User: The target is an AbrB family transcriptional regulator from Lactobacillaceae, and the binder is an antibody Fv. What is the site like?

Target: MKKVEFNEIDTNKFDVYVDEDRYGTLEFDKEQNCWVLWPDSIDDGISYFDDLQETKETITDELND

Starting design: VH: EVKLDETGGGLVQPGRPMKLSCVASGFILGRHHFNWVRQSPEKGLEWVAQIGDEYQNYETYYSDSVKGRFTISRDDSKSSVYLQMNNLRVEDMGIYYCTGGVFVFGYWGQGTSVTVSS VL: DVVMTQTPLSLPVSLGDQASISCRSSQSLVDSSGYTYLRWYLQKPGQSPKVLIYKVSNRASGVPDRFSGSGSGTDFTLKISRVEAEDLGVYFCSQSSHGQTTFGGGTKLEIK

Modelled complex:
């Protein structure tokens, strides 16, 4: 099971790590009213929920699939 | 490559309905909000409507100028977004763009023209 | 709603010139989180708009570094350090910091 960590680096902004490797950034987007994950490996983002905890849980689940 | 292709525009009489479609392809991540934005010479660019994805429970939002007359919807199995426009008015005419992406208005289709004339 | 006012309406230039386009909002665009959701777009003739700058000063992917955005509060500026033929068209700003998204009226960048 992969260890997914969310380290807050600014208001509404987190660095995301998978097994201690940097994966990308998670940032709240007030225009869409949701959290957006920005993987370092992709030139795009992924929209999630407006709730941070639900977003973290869903990201963790998806990365462990 | 990301593409948004609008269809369904044309000539319509005031008071009549029209339905626009937008087919979305090439989105790397597959989960985006979608918007309709229209452009006319008199009013410029105007935001019309937004629909969220599955994680937003497909919530919809409308500009005050269209609320109660227009309905945005989507069918993710067909990668499509729709705009049902009822009771069209002359002030609704313009080019209608489907937009999407995490930059909000980051990707735009080519637009479909809506002419409202008697 | 927030009114976005662009100046000038038309900006004639020679290729290689510096160009500067202004966007002013009817109220401050700083939201409670400190972010300013101010964008710039270019619409080339016969095309749909394309985003150039987001959050005031961040260039979208593939946008050359001769484009720069700046400003705060109610006053925002897009600069093009050396205009090229591919830069010609109509530039729009937009705000999403307060209420519904609103767009500026546009600035046409054209050859003298």
């Amino acid at each position: 099971m992969k260890k997914v960590e969310f380290n807050e680096i600014d208001t509404n902004k987190f660095d995301v790590y998978v097994d201690e490797d940097r994966y990308g950034t998670l940032e709240f987007d007030k225009e869409q009213n949701c959290w957006v994950l920005w993987p370092d490996s992709i030139d795009d983002g992924i929209s999630y929920f407006d709730d941070l905890q639900e977003t973290k849980e869903t990201i963790t689940d998806e990365l462990n699939d | 490559e990301v593409k948004l292709d609008e269809t369904g525009g044309g000539l319509v009489q005031p008071g009549r309905p029209m339905k626009l479609s937008c087919v979305a392809s090439g989105f790397i991540l597959g989960r985006h909000h979608f918007n309709w934005v229209r452009q006319s010479p008199e009013k410029g660019l105007e935001w019309v409507a937004q629909i969220g994805d599955e994680y937003q429970n497909y919530e919809t939002y409308y500009s005050d100028s269209v609320k109660g007359r227009f309905t945005i919807s989507r069918d993710d199995s067909k990668s499509s977004v729709y705009l049902q426009m009822n009771n069209l008015r002359v002030e609704d005419m313009g080019i209608y763009y489907c937009t999407g992406g995490v930059f909000v208005f980051g990707y735009w289709g080519q637009g479909t023209s809506v002419t409202v004339s008697s | 709603d927030v009114v976005m006012t662009q100046t000038p309406l038309s900006l004639p230039v020679s290729l290689g010139d510096q160009a500067s386009i202004s966007c002013r909002s009817s109220q401050s665009l700083v939201d409670s989180s400190g972010y300013t959701y101010l964008r710039w777009y270019l619409q080339k003739p016969g095309q749909s708009p394309k985003v150039l700058i987001y959050k005031v000063s961040n260039r979208a992917s593939g946008v050359p570094d001769r484009f720069s955005g700046s400003g705060s509060g109610t006053d925002f500026t897009l600069k093009i350090s050396r205009v090229e033929a591919e830069d010609l068209g109509v530039y729009f700003c937009s705000q999403s910091s307060h209420g519904q998204t609103t767009f500026g009226g546009g600035t046409k960048l054209e050859i003298k």

Reply: It spans strands, loops and part of a helix, mixing polar target residues such as Glu31 and Gln32 with aromatic Trp38, Tyr48 and Phe49. Numbering runs sequentially along each chain. All structures and outcomes here are computed predictions, unverified by measurement.

User: Heavy-chain Ile28 rests against target Ile42. Light-chain Tyr37 lies against target Lys30 and Glu31, hydrogen-bonding to the Lys30 backbone. Would a variant with heavy-chain p.Ile28Leu and light-chain p.Tyr37His bind better or worse than the start?

Reply: Worse, by prediction, so the start remains the running best. No reliable pose emerges, leaving the new contacts and the responsible edit unknown.

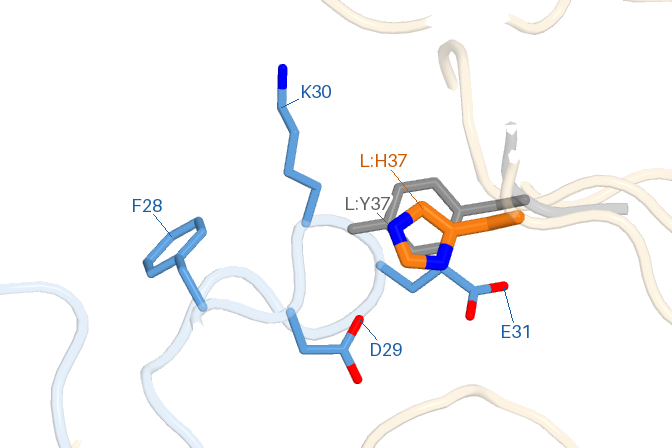
Light-chain p.Tyr37His is overlaid on the earlier pose near target Lys30 and Glu31, with the old side chain gray, the new one orange and target residues blue. Only one of the repeated predictions is pictured each time, with dashes for its possible hydrogen bonds; some don't hold up in repeat predictions, and the text doesn't count them.

User: Suppose someone swaps in heavy-chain p.Ile28Thr alone, at that contact with target Ile42. Is that an upgrade?

Reply: No, more of a predicted wash, and it is not kept. Threonine makes no lasting contact, suggesting that touching Ile42 matters little.

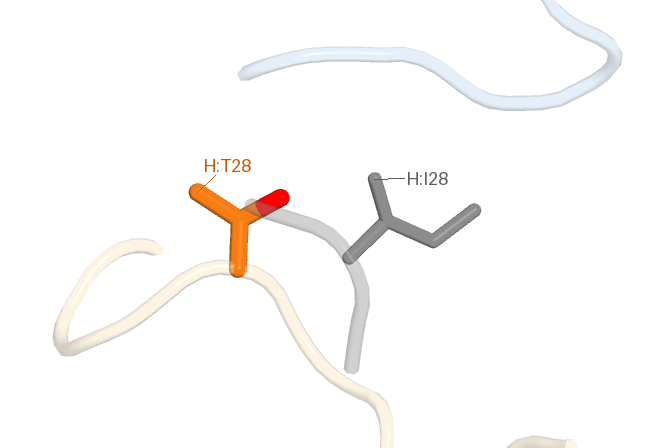
Heavy-chain p.Ile28Thr is shown with the old binder overlaid on the new pose and no target residue close enough to draw.

User: Heavy-chain Gly52, in CDR-H2, has no stable target contact. How does p.Gly52Arg look?

Reply: Very promising: predicted binding improves greatly, making this the running best. Arginine lies against target Gln32 and hydrogen-bonds to its backbone, probably bridging a gap that glycine cannot. Heavy-chain Asp53 also gains a hydrogen bond to target Ser47, while light-chain salt bridges to target Lys30 and Glu27 disappear.

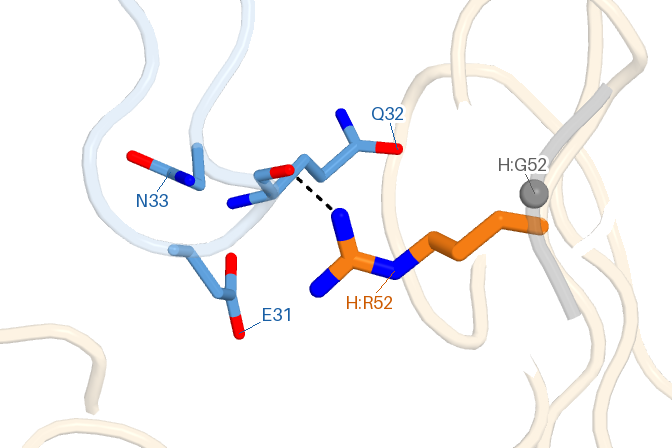
Heavy-chain p.Gly52Arg is shown with target Glu31, Gln32 and Asn33.

User: Light-chain Ser33, in CDR-L1, touches target Lys30. Rate p.Ser33Asp as positive, negative or null for affinity.

Reply: Null is the prediction, so serine stays. Aspartate also touches Lys30 but forms no salt bridge, which may explain why its charge adds little.

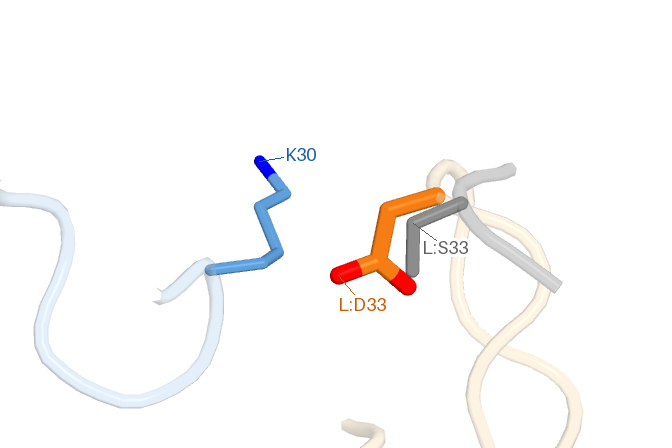
Light-chain p.Ser33Asp is shown with target Lys30.

User: Heavy-chain Arg31 touches target Ile46, bonds through its backbone to Ser47 and salt-bridges Glu62. Heavy-chain His33 and Arg52 hydrogen-bond to target Gln32, while heavy-chain Gly101 has no steady partner. If that chain acquires p.Arg31Asn, p.His33Ser, p.Arg52Gln and p.Gly101His, which way does binding move?

Reply: Sharply downward in the prediction, so none is kept. Heavy-chain Ser33 still bonds to target Gln32 and His101 meets target Trp38, but Asn31 and Gln52 only graze the target. Losing the arginines' reach may contribute, though no edit is isolated.

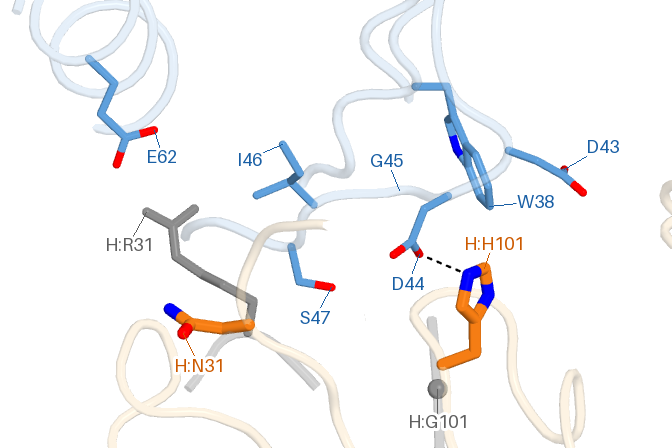
Heavy-chain p.Arg31Asn and p.Gly101His are shown with target Trp38, Ile46, Ser47 and Glu62.

User: Heavy-chain Val102, in CDR-H3, nestles against target Val36, Trp38 and Gly45, its backbone bonding to Gln32. Light-chain Tyr35 grazes target Glu27. Would heavy-chain p.Val102Asp with light-chain p.Tyr35Asn bind better or worse?

Reply: Far worse than the running best, as modelled, and both are dropped. There is no trustworthy pose to explain it, although burying a charge against hydrophobic residues is a plausible cost.

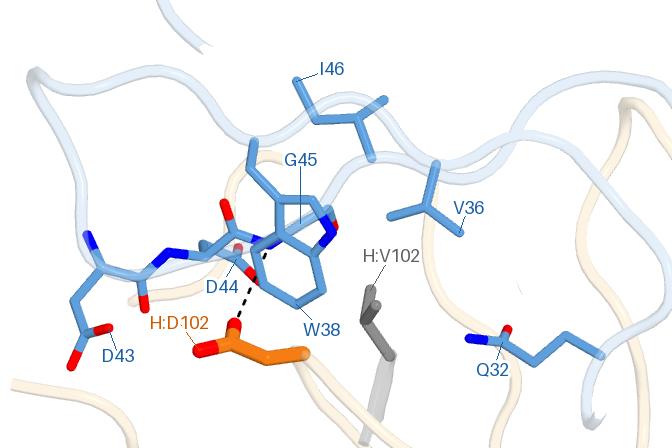
Heavy-chain p.Val102Asp is shown with target Gln32, Val36, Trp38 and Gly45.

User: Heavy-chain Arg31 still contacts target Ile46, Ser47 and Glu62, and His33 contacts target Gln32. Light-chain Tyr37 touches target Lys30 and Glu31, and Ser61 bonds to target Asp43. Are heavy-chain p.Arg31His and p.His33Tyr plus light-chain p.Tyr37Ile and p.Ser61Lys an upgrade?

Reply: No, a large predicted downgrade, leaving the running best unchanged. Heavy-chain His31 and Tyr33 keep only packing, against target Ile46 and Gln32 respectively. Light-chain Ile37 touches just target Glu31, and Lys61 salt-bridges target Asp43. Heavy-chain positions 33 and 52 both lose hydrogen bonds to target Gln32, which may help outweigh that new bridge.

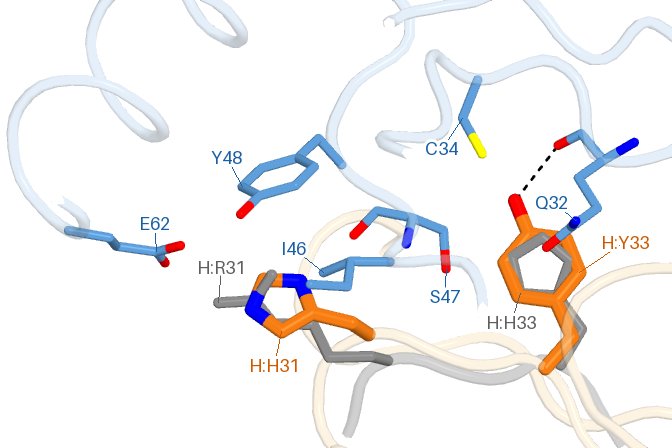
Heavy-chain p.Arg31His and p.His33Tyr are shown with target Gln32, Ile46, Ser47 and Glu62.

User: Heavy-chain Asp53 hydrogen-bonds to target Ser47. How does p.Asp53Ser look?

Reply: Unremarkable, with computed binding about unchanged, so aspartate stays. Serine hardly reaches Ser47, and heavy-chain Arg52 loses its packing against target Gln32. The aspartate's bond apparently contributes little.

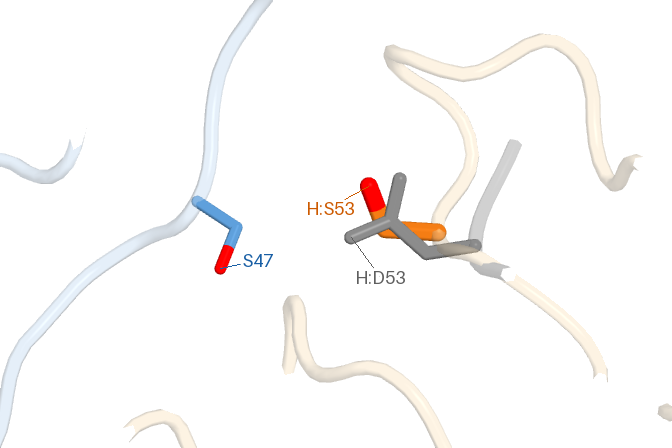
Heavy-chain p.Asp53Ser is shown with target Ser47.

User: Heavy-chain Arg31 retains its contacts with target Ile46, Ser47 and Glu62, as does Val102 with target Gln32, Val36, Trp38 and Gly45. Rate p.Arg31Val with p.Val102Ala for affinity.

Reply: Positive, by prediction, and both join the running best. Heavy-chain Val31 has no steady contact, though neighbouring Leu29 now meets target Ile46. Heavy-chain Ala102 loses target Val36, keeps the rest and adds a backbone hydrogen bond to Asp44. Bonds elsewhere to target Ser47 and Asp43 lapse. A smaller side chain may let CDR-H3 settle closer, but either edit could be responsible.

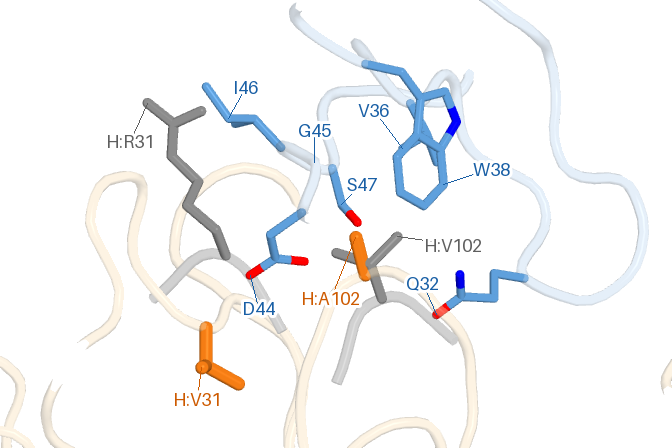
Heavy-chain p.Val102Ala and p.Arg31Val are shown with target Gln32, Trp38, Asp44 and Ile46.

User: Heavy-chain Asp53 now only brushes target Ser47. If the running best acquires p.Asp53Asn, where does binding move?

Reply: Upward, as modelled, and the edit is carried forward. Asparagine hydrogen-bonds to the Ser47 backbone, perhaps because it offers a donor that aspartate lacks and more reach than serine. Heavy-chain Tyr107 gains a bond to the backbone of target Asp43, while heavy-chain Leu29 leaves target Ile46.

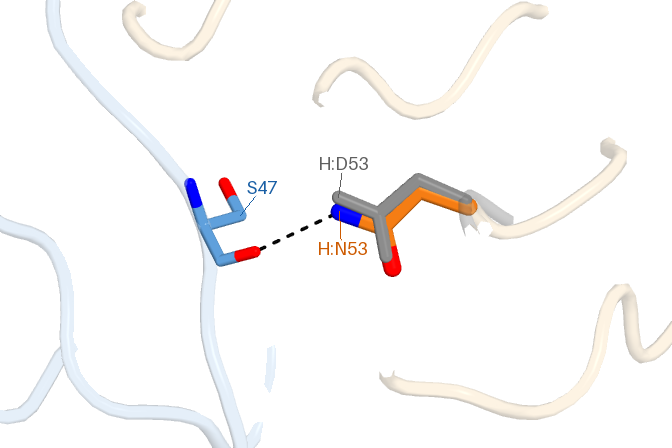
Heavy-chain p.Asp53Asn is shown with target Ser47.

User: Light-chain Gln100, in CDR-L3, has no persistent target contact. Would the p.Gln100Leu variant bind better or worse?

Reply: Neither; predicted binding is about the same, and the running best stands. Leucine does not engage the target either, which probably explains it.

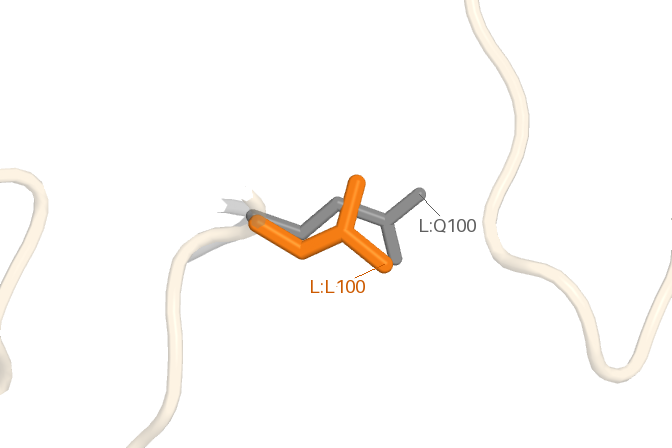
Light-chain p.Gln100Leu is shown with no target residue near enough to draw.

User: Heavy-chain Gln56 bonds to the backbone of target Tyr48, and Phe103 skims target Trp38 and Asp44. Heavy-chain Glu54 and light-chain Gln100 lack steady contacts. Suppose someone combines heavy-chain p.Glu54Lys, p.Gln56Met and p.Phe103Glu with light-chain p.Gln100Leu. Is that an upgrade?

Reply: Yes, a predicted upgrade, and all four enter the running best. Heavy-chain Met56 rests against target Phe49 and Glu103 skims target Trp38, while heavy-chain Lys54 and light-chain Leu100 remain unengaged. Target Lys30 gains a backbone bond from light-chain Tyr37 and loses packing from light-chain Tyr35. Flexible, nonpolar methionine suits an aromatic surface and may help, but its share is not isolated.

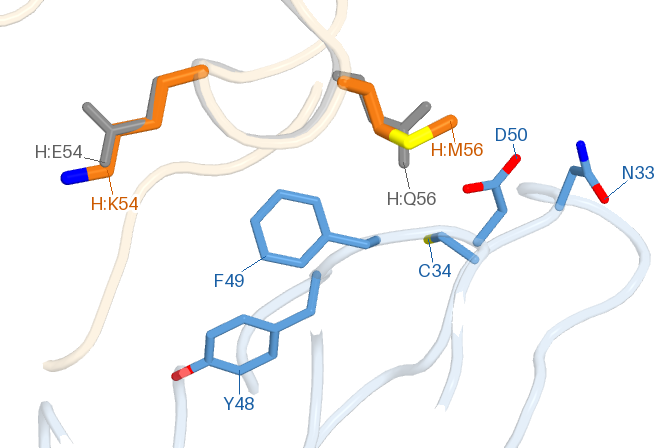
Heavy-chain p.Gln56Met and p.Glu54Lys are shown with target Cys34, Tyr48 and Phe49.

User: Heavy-chain Glu103 skims target Trp38. Light-chain Ser32 and Ser33 brush target Lys30, and Arg39 salt-bridges target Glu31. How does heavy-chain p.Glu103Asp look with light-chain p.Ser32Asn, p.Ser33Asp and p.Arg39Lys?

Reply: Poor; modelled binding deteriorates, so none is kept. Heavy-chain Asp103 presses against target Trp38. Light-chain Asn32 bonds to target Lys30, Asp33 brushes it, and Lys39 keeps the salt bridge. The cost may lie elsewhere: heavy-chain His33, Ala102 and Tyr107 lose hydrogen bonds to target Gln32, Asp44 and Asp43, respectively.

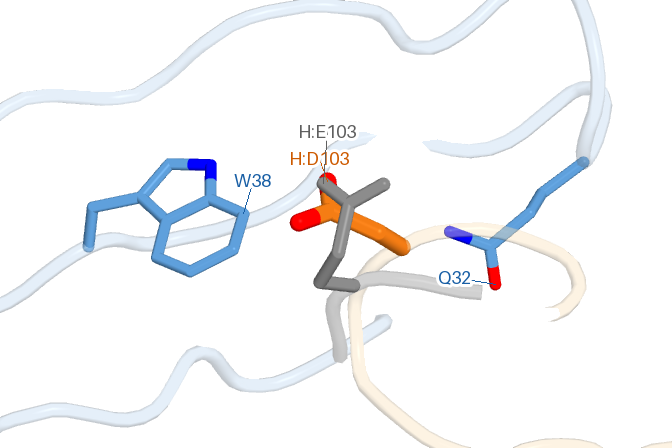
Heavy-chain p.Glu103Asp is shown with target Gln32 and Trp38.

User: Heavy-chain Val104 sits against target Glu31 and Gln32. Rate p.Val104Gln for affinity.

Reply: Null is expected, so valine stays. Glutamine touches the same pair, suggesting that either side chain can supply this packing. Added contacts elsewhere, including a bond from light-chain Tyr37 to target Asp29, bring no clear benefit.

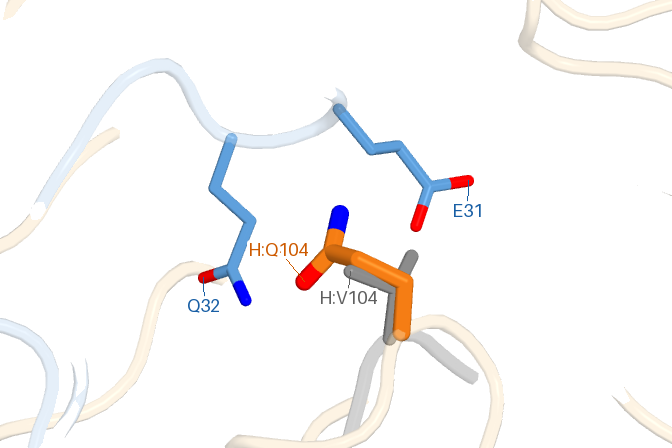
Heavy-chain p.Val104Gln is shown with target Glu31 and Gln32.

User: Heavy-chain Leu29 has no steady contact, while His32 hydrogen-bonds to target Asp44 and the Gly45 backbone. Light-chain Tyr35 grazes target Glu27, and Tyr37 bonds to the backbones of target Lys30 and Glu31. With heavy-chain p.Leu29Phe and p.His32Tyr plus light-chain p.Tyr35Phe and p.Tyr37His, which way does binding move?

Reply: Steeply downward, by prediction, and the variant is set aside. Heavy-chain Phe29 remains unengaged, while heavy-chain Tyr32 and light-chain Phe35 make only glancing contacts. Light-chain His37 bonds to target Asp29 and touches Glu31. The pose shifts, bringing heavy-chain Glu103 near the similarly charged target Asp29 and detaching heavy-chain Ala102 from target Gln32 and Trp38. Lost backbone bonds and repulsion may both contribute.

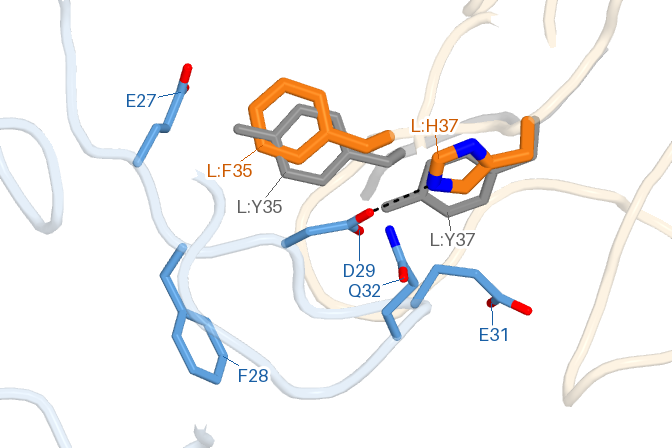
Light-chain p.Tyr37His and p.Tyr35Phe are shown near target Glu27, Asp29 and Glu31, with the old binder overlaid on the new pose.

User: Which design is best overall?

Reply: The one carrying heavy-chain p.Arg31Val, p.Gly52Arg, p.Asp53Asn, p.Glu54Lys, p.Gln56Met, p.Val102Ala and p.Phe103Glu, plus light-chain p.Gln100Leu. It is predicted to bind far better than the start, with a confidently modelled interface.

Final design: VH: EVKLDETGGGLVQPGRPMKLSCVASGFILGVHHFNWVRQSPEKGLEWVAQIRNKYMNYETYYSDSVKGRFTISRDDSKSSVYLQMNNLRVEDMGIYYCTGGAEVFGYWGQGTSVTVSS VL: DVVMTQTPLSLPVSLGDQASISCRSSQSLVDSSGYTYLRWYLQKPGQSPKVLIYKVSNRASGVPDRFSGSGSGTDFTLKISRVEAEDLGVYFCSQSSHGLTTFGGGTKLEIK

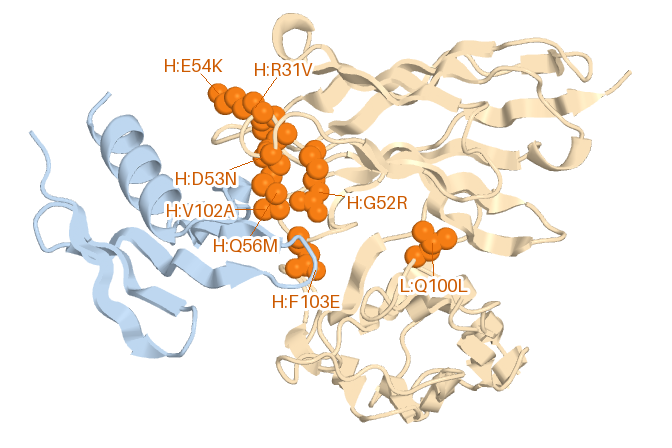
The final complex shows the target in pale blue and the binder in pale orange, with side chains that differ from the start as orange spheres.

User: What does this target want from a binder?

Reply: The predictions favor hydrogen bonds to its backbone. The clearest evidence comes from single edits: a long arginine at heavy-chain 52 reaching target Gln32, and an asparagine amide at heavy-chain 53 reaching target Ser47.

Around these, the favored interface keeps heavy-chain His32 on target Asp44 and Gly45, heavy-chain His33 on target Gln32, and light-chain Tyr37, Arg39 and Ser96 around target Glu31. Heavy-chain Tyr55 and Met56 cover target Phe49, and small, nonpolar heavy-chain Ala102 fits against target Trp38 and Gly45. These preferences rest on contacts or combined edits, so they are less certain.

The predictions disfavor variants that put aspartate at heavy-chain 102 or replace heavy-chain His32, His33, Arg52 or light-chain Tyr37 or Arg39, although each of those edits comes with others. Salt bridges to target Glu27, Lys30 and Glu62 appear dispensable.